User: The target is acyl carrier protein from Alphaproteobacteria.

Target sequence: MNIEEKIRTLITQNVGGVDGNAIPSDAILLEAGLDSLDTATVLLEVQEEFDITLPEGQENDFDTIAKMTKFVSNLLK

Starting minibinder: MTREEIREIIDRIKEGKTVEEAIANAPEDIRPIVSEAFDEFEEALRSRGESADNIMAYLAGPGAIPFILRFLRLLRRQ

Backbone model:
């Protein structure tokens, strides 16, 4: 399963009423149907799934699936 | 602790409640976790050179996500 597909699965599993596969990769999650608790939950799950830590103070830089995928890809190579 | 209880705390903070007001109905064991998350978030703002004086207004916008993430991390460490 590729990184983007895993991130979309984490959204579906952790956010009630939201299909992670229906969210465009460029859509800001807060505007796509996630509230701030949902978005923070997804960020936590991504960090735990891929065993990574987002830079402190930069959490708003990961507000789309595309940005999260790119960051994870760069760390895992 | 349930997702609904967590959501209530977050919603109260977004409404501009103080930390004490936001956790007034929360289980007693959650109160120090929220306080610690608030302290860590305040320090993170200062580290970036941002003023922490209006932290509640900052939390009402998109800045709430860093605070909530710190709170969730502390909950999982318990």
């Amino acid at each position: 399963m590729n990184i983007e597909e895993k991130i979309r699965t984490l959204i579906t599993q952790n956010v009630g009423g939201v299909d992670g596969n229906a969210i465009p990769s460029d859509a800001i999650l807060l505007e796509a149907g996630l509230d701030s608790l949902d978005t923070a939950t997804v960020l936590l799950e991504v960090q735990e799934e891929f065993d990574i830590t987002l830079p402190e103070g930069q959490e708003n830089d990961f507000d789309t699936i595309a940005k999260m995928t790119k960051f994870v890809s760069n760390l895992l190579k | 602790m349930t997702r609904e209880e967590i959501r209530e705390i977050i919603d109260r903070i977004k409404e501009g409640k103080t930390v004490e007001e936001a956790i007034a109905n929360a289980p007693e064991d959650i109160r120090p976790i929220v306080s610690e998350a608030f302290d860590e978030f305040e320090e993170a703002l200062r580290s970036r050179g941002e003023s922490a004086d209006n932290i509640m207004a900052y939390l009402a916008g998109p800045g709430a996500i860093p605070f909530i993430l710190r709170f969730l991390r502390l909950l999982r460490r318990q």

Reply: All structures and binding effects here are computed, not measured, and may be mistaken.

User: Which binds more tightly, the starting binder or its I65M variant?

Reply: The starting binder, by a wide predicted margin, so it remains the working design. Its Ile65, in helix 5, rests against target Leu30, Ser36, Thr39 and Ala40. The variant cannot be placed reliably; perhaps a longer, unbranched side chain fits this patch poorly.

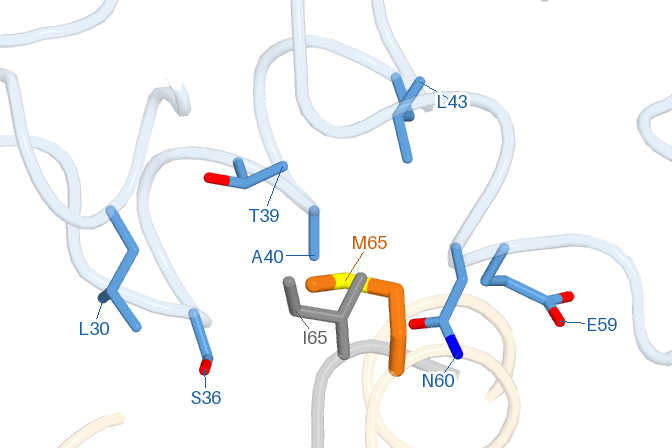
I65M, with the old side chain gray, the new one orange and target residues, including Ser36, Thr39 and Ala40, blue. Only one of the repeated predictions is pictured each time, with dashes for its possible hydrogen bonds; the text goes by what most predictions agree on, which may be fewer bonds.

User: Would L72F be worth keeping?

Reply: No, predicted binding declines sharply. Binder Leu72, also in helix 5, nestles against target Leu37, Ala40 and Thr41. No dependable pose emerges with phenylalanine, whose ring may be too bulky here.

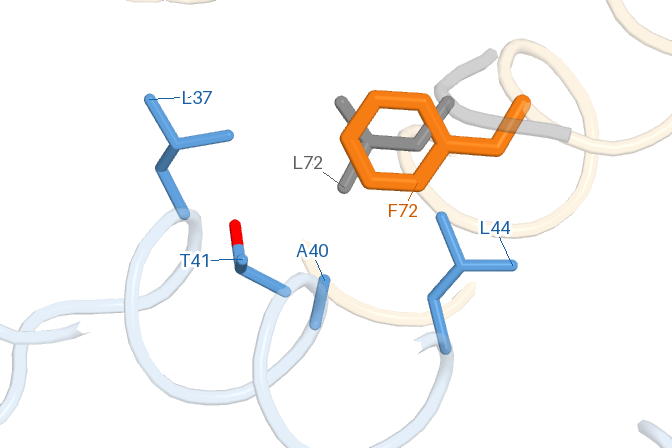
L72F beside target Leu37, Ala40, Thr41 and Leu44.

User: Does P66A/R76L outperform the working design?

Reply: No, it is predicted to do far worse. In binder helix 5, Pro66 touches target Glu59, while Arg76 forms salt bridges with target Glu45 and Glu48. Leucine cannot pair with those charges, but the variant's placement is uncertain and either swap could be responsible.

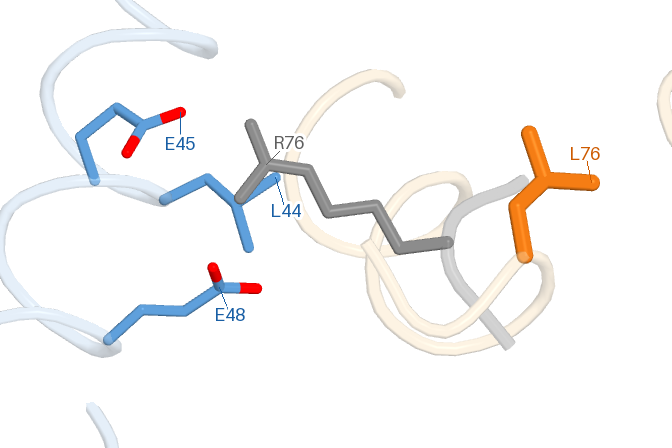
R76L overlaid on the earlier pose, near target Leu44, Glu45 and Glu48.

User: How does R3K/L69Y alter the interaction?

Reply: The predicted interaction is diminished. In helix 5, Tyr69 goes beyond leucine's contact with target Leu44 to reach Leu43, Gln47, Leu54 and Glu59. In helix 1, however, Lys3 loses arginine's salt bridge to target Asp38, and binder Ile6, Lys14 and Arg48 lose contacts too. Those losses may outweigh the ring's gains.

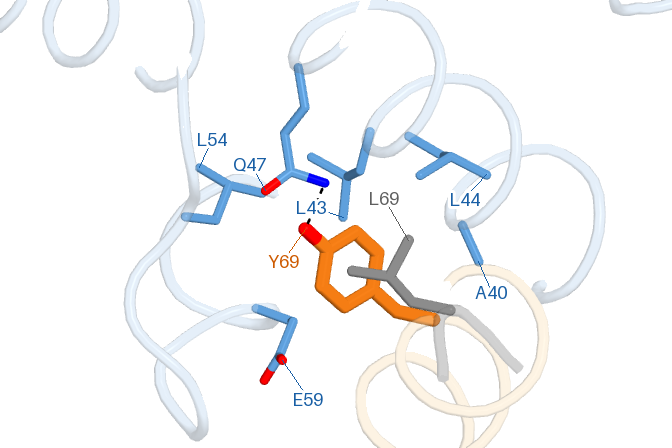
L69Y among target Leu43, Leu44, Gln47, Leu54 and Glu59.

User: Which binds more tightly, R3T/R7K or the working design?

Reply: The working design is predicted to, by far. Its Arg3 pairs with target Asp38, and its Arg7 with Asp35 and Asp38. The variant has no trustworthy pose, possibly because these arginines anchor helix 1 to the acidic patch.

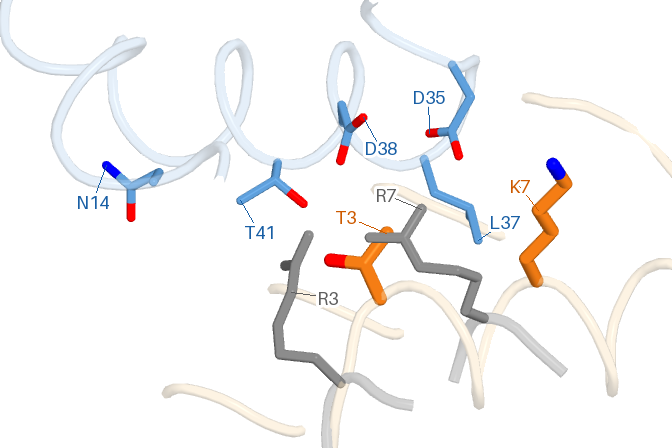
R3T/R7K near target Asp35, Leu37, Asp38 and Thr41.

User: Is P62E/L69M worth adopting?

Reply: Yes, predicted binding improves, and both swaps enter the working design. Met69 keeps the contact with target Leu44 and adds Ala40, Leu43 and Glu59, suggesting that a flexible hydrophobic chain suits this largely nonpolar patch. Loop residue Glu62 makes a backbone hydrogen bond to target Asn60, which proline only grazes. Either swap could supply the gain.

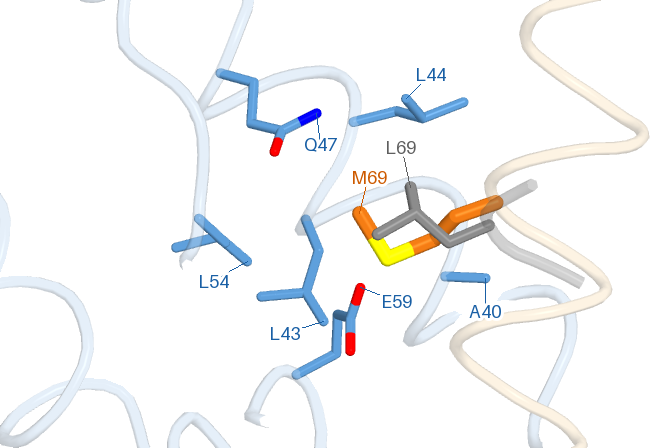
L69M among target Ala40, Leu43, Leu44 and Glu59.

User: Is it fair to say that R48K beats the working design?

Reply: No, it is predicted to underperform. Arg48, in binder helix 3, lies against target loop residues Glu56 and Gly57. Lysine makes no lasting contact, so positive charge alone seems insufficient.

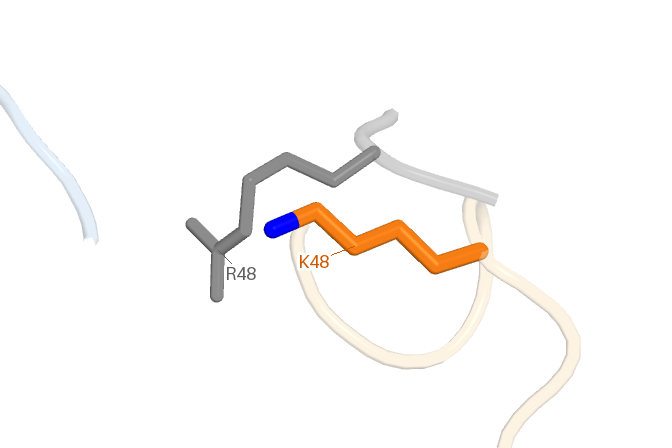
R48K, with the old binder overlaid on the new pose and no target residue close enough to draw.

User: What does E42K do to the interaction?

Reply: It weakens it in the prediction. Neither side chain at this helix 3 position steadily touches the target, yet binder Glu62 loses its bond to target Asn60, and binder Met69 leaves target Glu59. Direct contacts do not explain why.

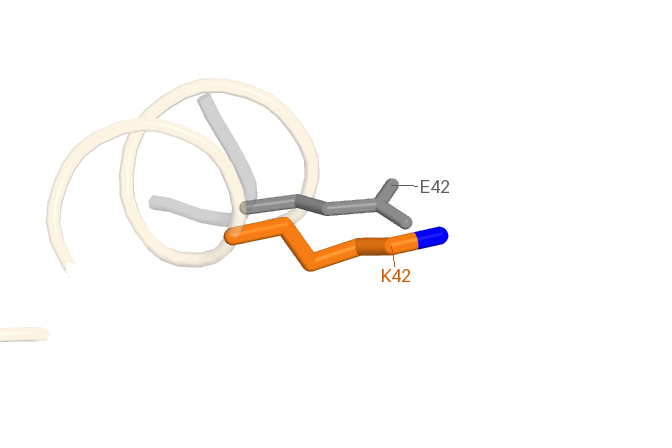
E42K, with no target residue close enough to draw.

User: Between E50I/M69Q and the working design, which holds tighter?

Reply: The working design, by a large computed margin. Binder loop position 50 has no steady contact either way. Gln69 hydrogen-bonds to target Gln47 but gives up methionine's packing against Leu44 and Glu59. Polarity may be costly here, though this step does not isolate it.

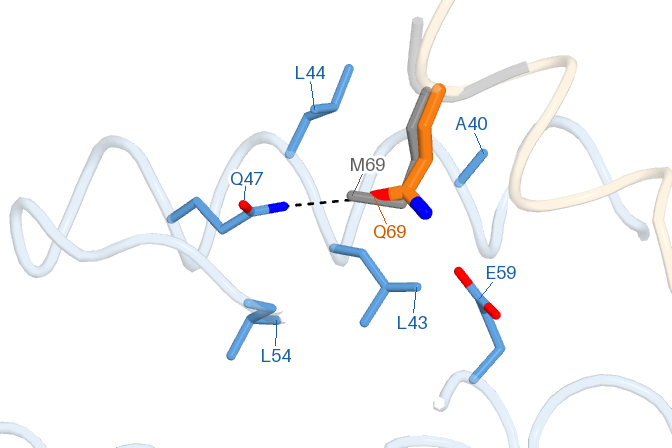
M69Q among target Ala40, Leu43, Leu44 and Gln47.

User: Would P66D/M69L be worth keeping?

Reply: No, expected binding falls steeply. Binder Pro66 and Met69 both touch target Glu59, and the variant yields no reliable pose. Since the starting binder accommodates Leu69, suspicion falls more on Asp66, which could repel that glutamate.

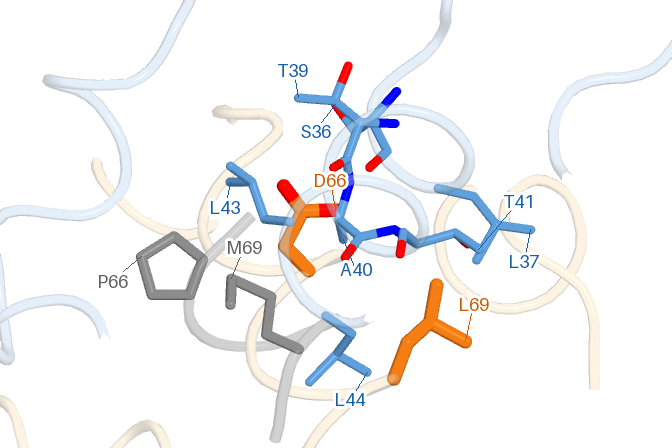
P66D/M69L overlaid on the earlier pose, with target Ala40, Leu43 and Leu44.

User: Does R3K alone outperform the working design?

Reply: Yes, it is predicted to, and it is carried forward. Lys3 retains the contact with target Leu37 and the salt bridge to Asp38, while trading a hydrogen bond to Thr41 for one to the backbone of Asn14, perhaps a better fit. The earlier R3K/L69Y setback may therefore reflect the tyrosine or the different background.

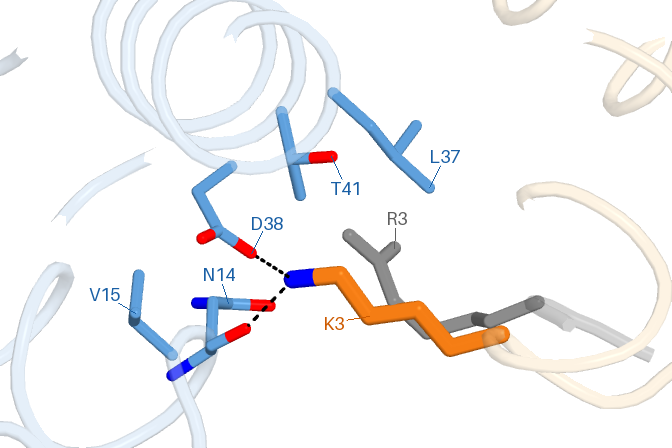
R3K near target Asn14, Leu37, Asp38 and Thr41.

User: How does E62S/R76Q change the interaction?

Reply: The modelled interaction weakens. Ser62 loses the backbone bond to target Asn60, and Gln76 loses contact with target Leu44 and the salt bridges to Glu45 and Glu48. Binder Leu72 also sheds some packing. Lost charge pairing plausibly contributes, but the swaps' effects cannot be separated.

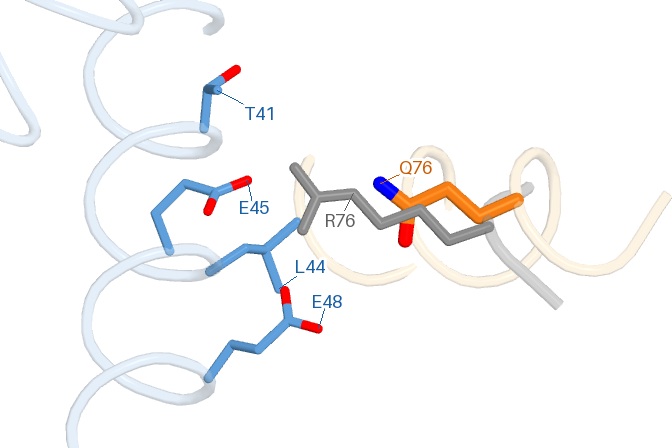
R76Q near target Leu44, Glu45 and Glu48.

User: Compare R48Q with the working design: which binds more tightly?

Reply: The predictions strongly favor the working design. Its Arg48 leans on target Glu56 and Gly57, whereas glutamine, like lysine, fails to hold them. Arginine's reach and broad, flat tip may be what matters.

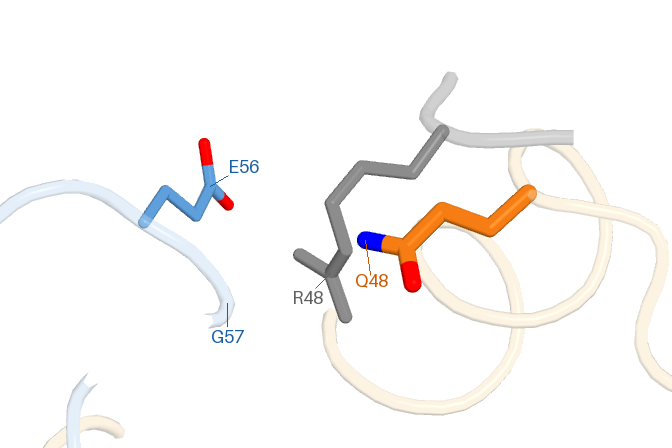
R48Q beside target Glu56 and Gly57.

User: Would adopting I10W/R70N help?

Reply: No, predicted binding drops heavily. Trp10, in helix 1, touches target Leu37 as isoleucine does, while Asn70, in helix 5, forfeits the salt bridge to target Glu56. Binder Lys3 also loses target Leu37 and Asp38, despite new polar contacts elsewhere. Both crowding and lost charge are possible causes.

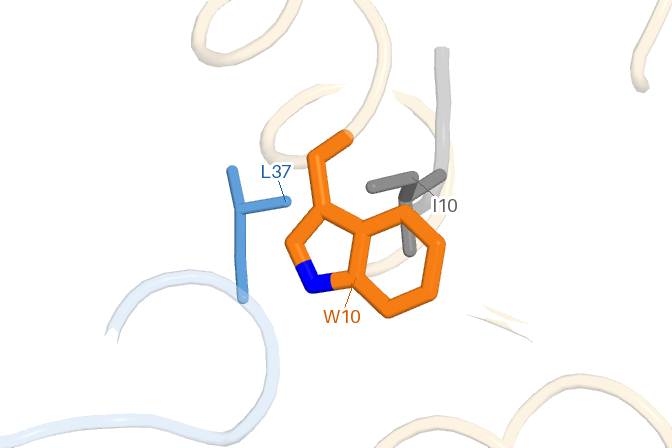
I10W beside target Leu37.

User: Is it true that I10L/A44M outperforms the working design?

Reply: Yes, predicted binding is stronger, so both swaps stay. Leu10 preserves the contact with target Leu37. In helix 3, Met44 settles against target Glu56 and Gly57, where alanine only brushes Glu56. Binder Arg48 gains a hydrogen bond to the target's Gly57 backbone, and binder Arg70 a salt bridge to target Glu59. Fuller coverage of that loop may explain the gain, though Leu10 could contribute.

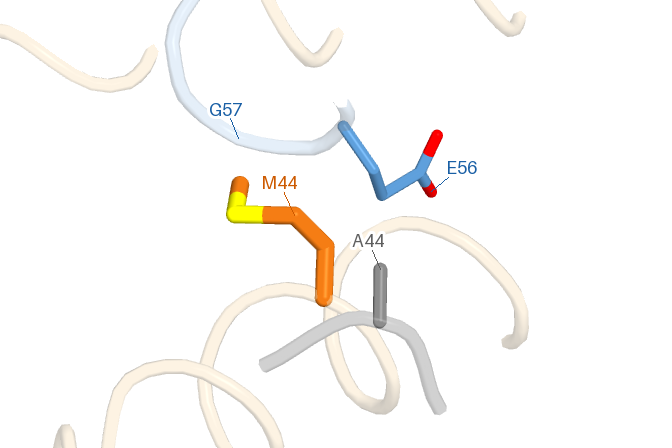
A44M beside target Glu56 and Gly57.

User: State how A64S/M69N affects the interaction.

Reply: It is predicted to diminish. Binder position 64, in helix 5, only skims target Ser36 either way. Asn69 merely grazes the patch that methionine covers, probably because it is short and polar, although the serine may share the blame.

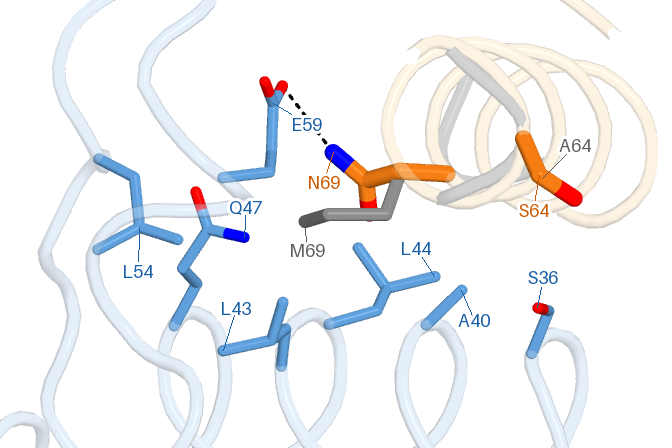
A64S/M69N near target Ser36, Ala40, Leu44 and Glu59.

User: Which is the tighter binder, I65V/P66T or the working design?

Reply: The working design, by a wide predicted margin. Val65 still meets target Ser36, Thr39 and Ala40, and Thr66 adds a hydrogen bond to target Glu59. However, binder Arg70 loses its salt bridge to that glutamate, and binder Arg48 and Met69 lose some packing. These indirect losses may explain the drop.

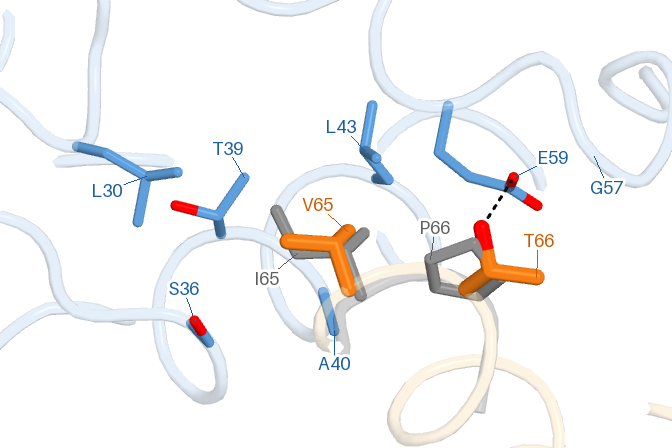
I65V/P66T near target Ser36, Thr39, Ala40 and Glu59.

User: Which design is best overall?

Reply: The one carrying R3K/I10L/A44M/P62E/L69M, which has a confidently modelled interface and is predicted to bind far better than the start.

Its sequence: MTKEEIREILDRIKEGKTVEEAIANAPEDIRPIVSEAFDEFEEMLRSRGESADNIMAYLAGEGAIPFIMRFLRLLRRQ

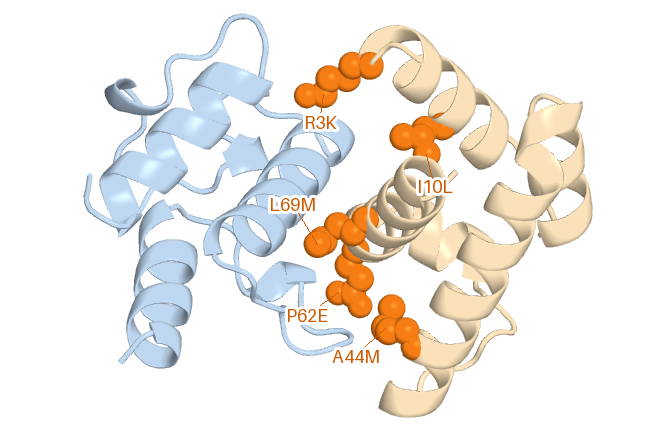
The whole final complex, with the target pale blue, the binder pale orange and side chains that differ from the start as orange spheres.

User: What does this target want from a binder?

Reply: The predictions favor a hydrophobic center against the target helix running through Leu37, Ala40 and Leu44. Binder Ile65, Ile68, Met69 and Leu72 supply it, helped by Ile6 and Leu10. Around it, they favor positive side chains facing the target's acids: Lys3 and Arg7 at the Asp35 and Asp38 patch, Arg70 at Glu56 and Glu59, and Arg76 at Glu45. Binder Met44 and Arg48 cover the target loop at Gly57, while binder Pro66 and Glu62 meet target Glu59 and Asn60, respectively.

In the binder, they disfavor methionine at 65, phenylalanine at 72, lysine at 42, and lysine or glutamine at 48. Less firmly, because the evidence comes from paired swaps, they argue against polar side chains at 69, replacing Pro66, and removing the positive charge at 70 or 76.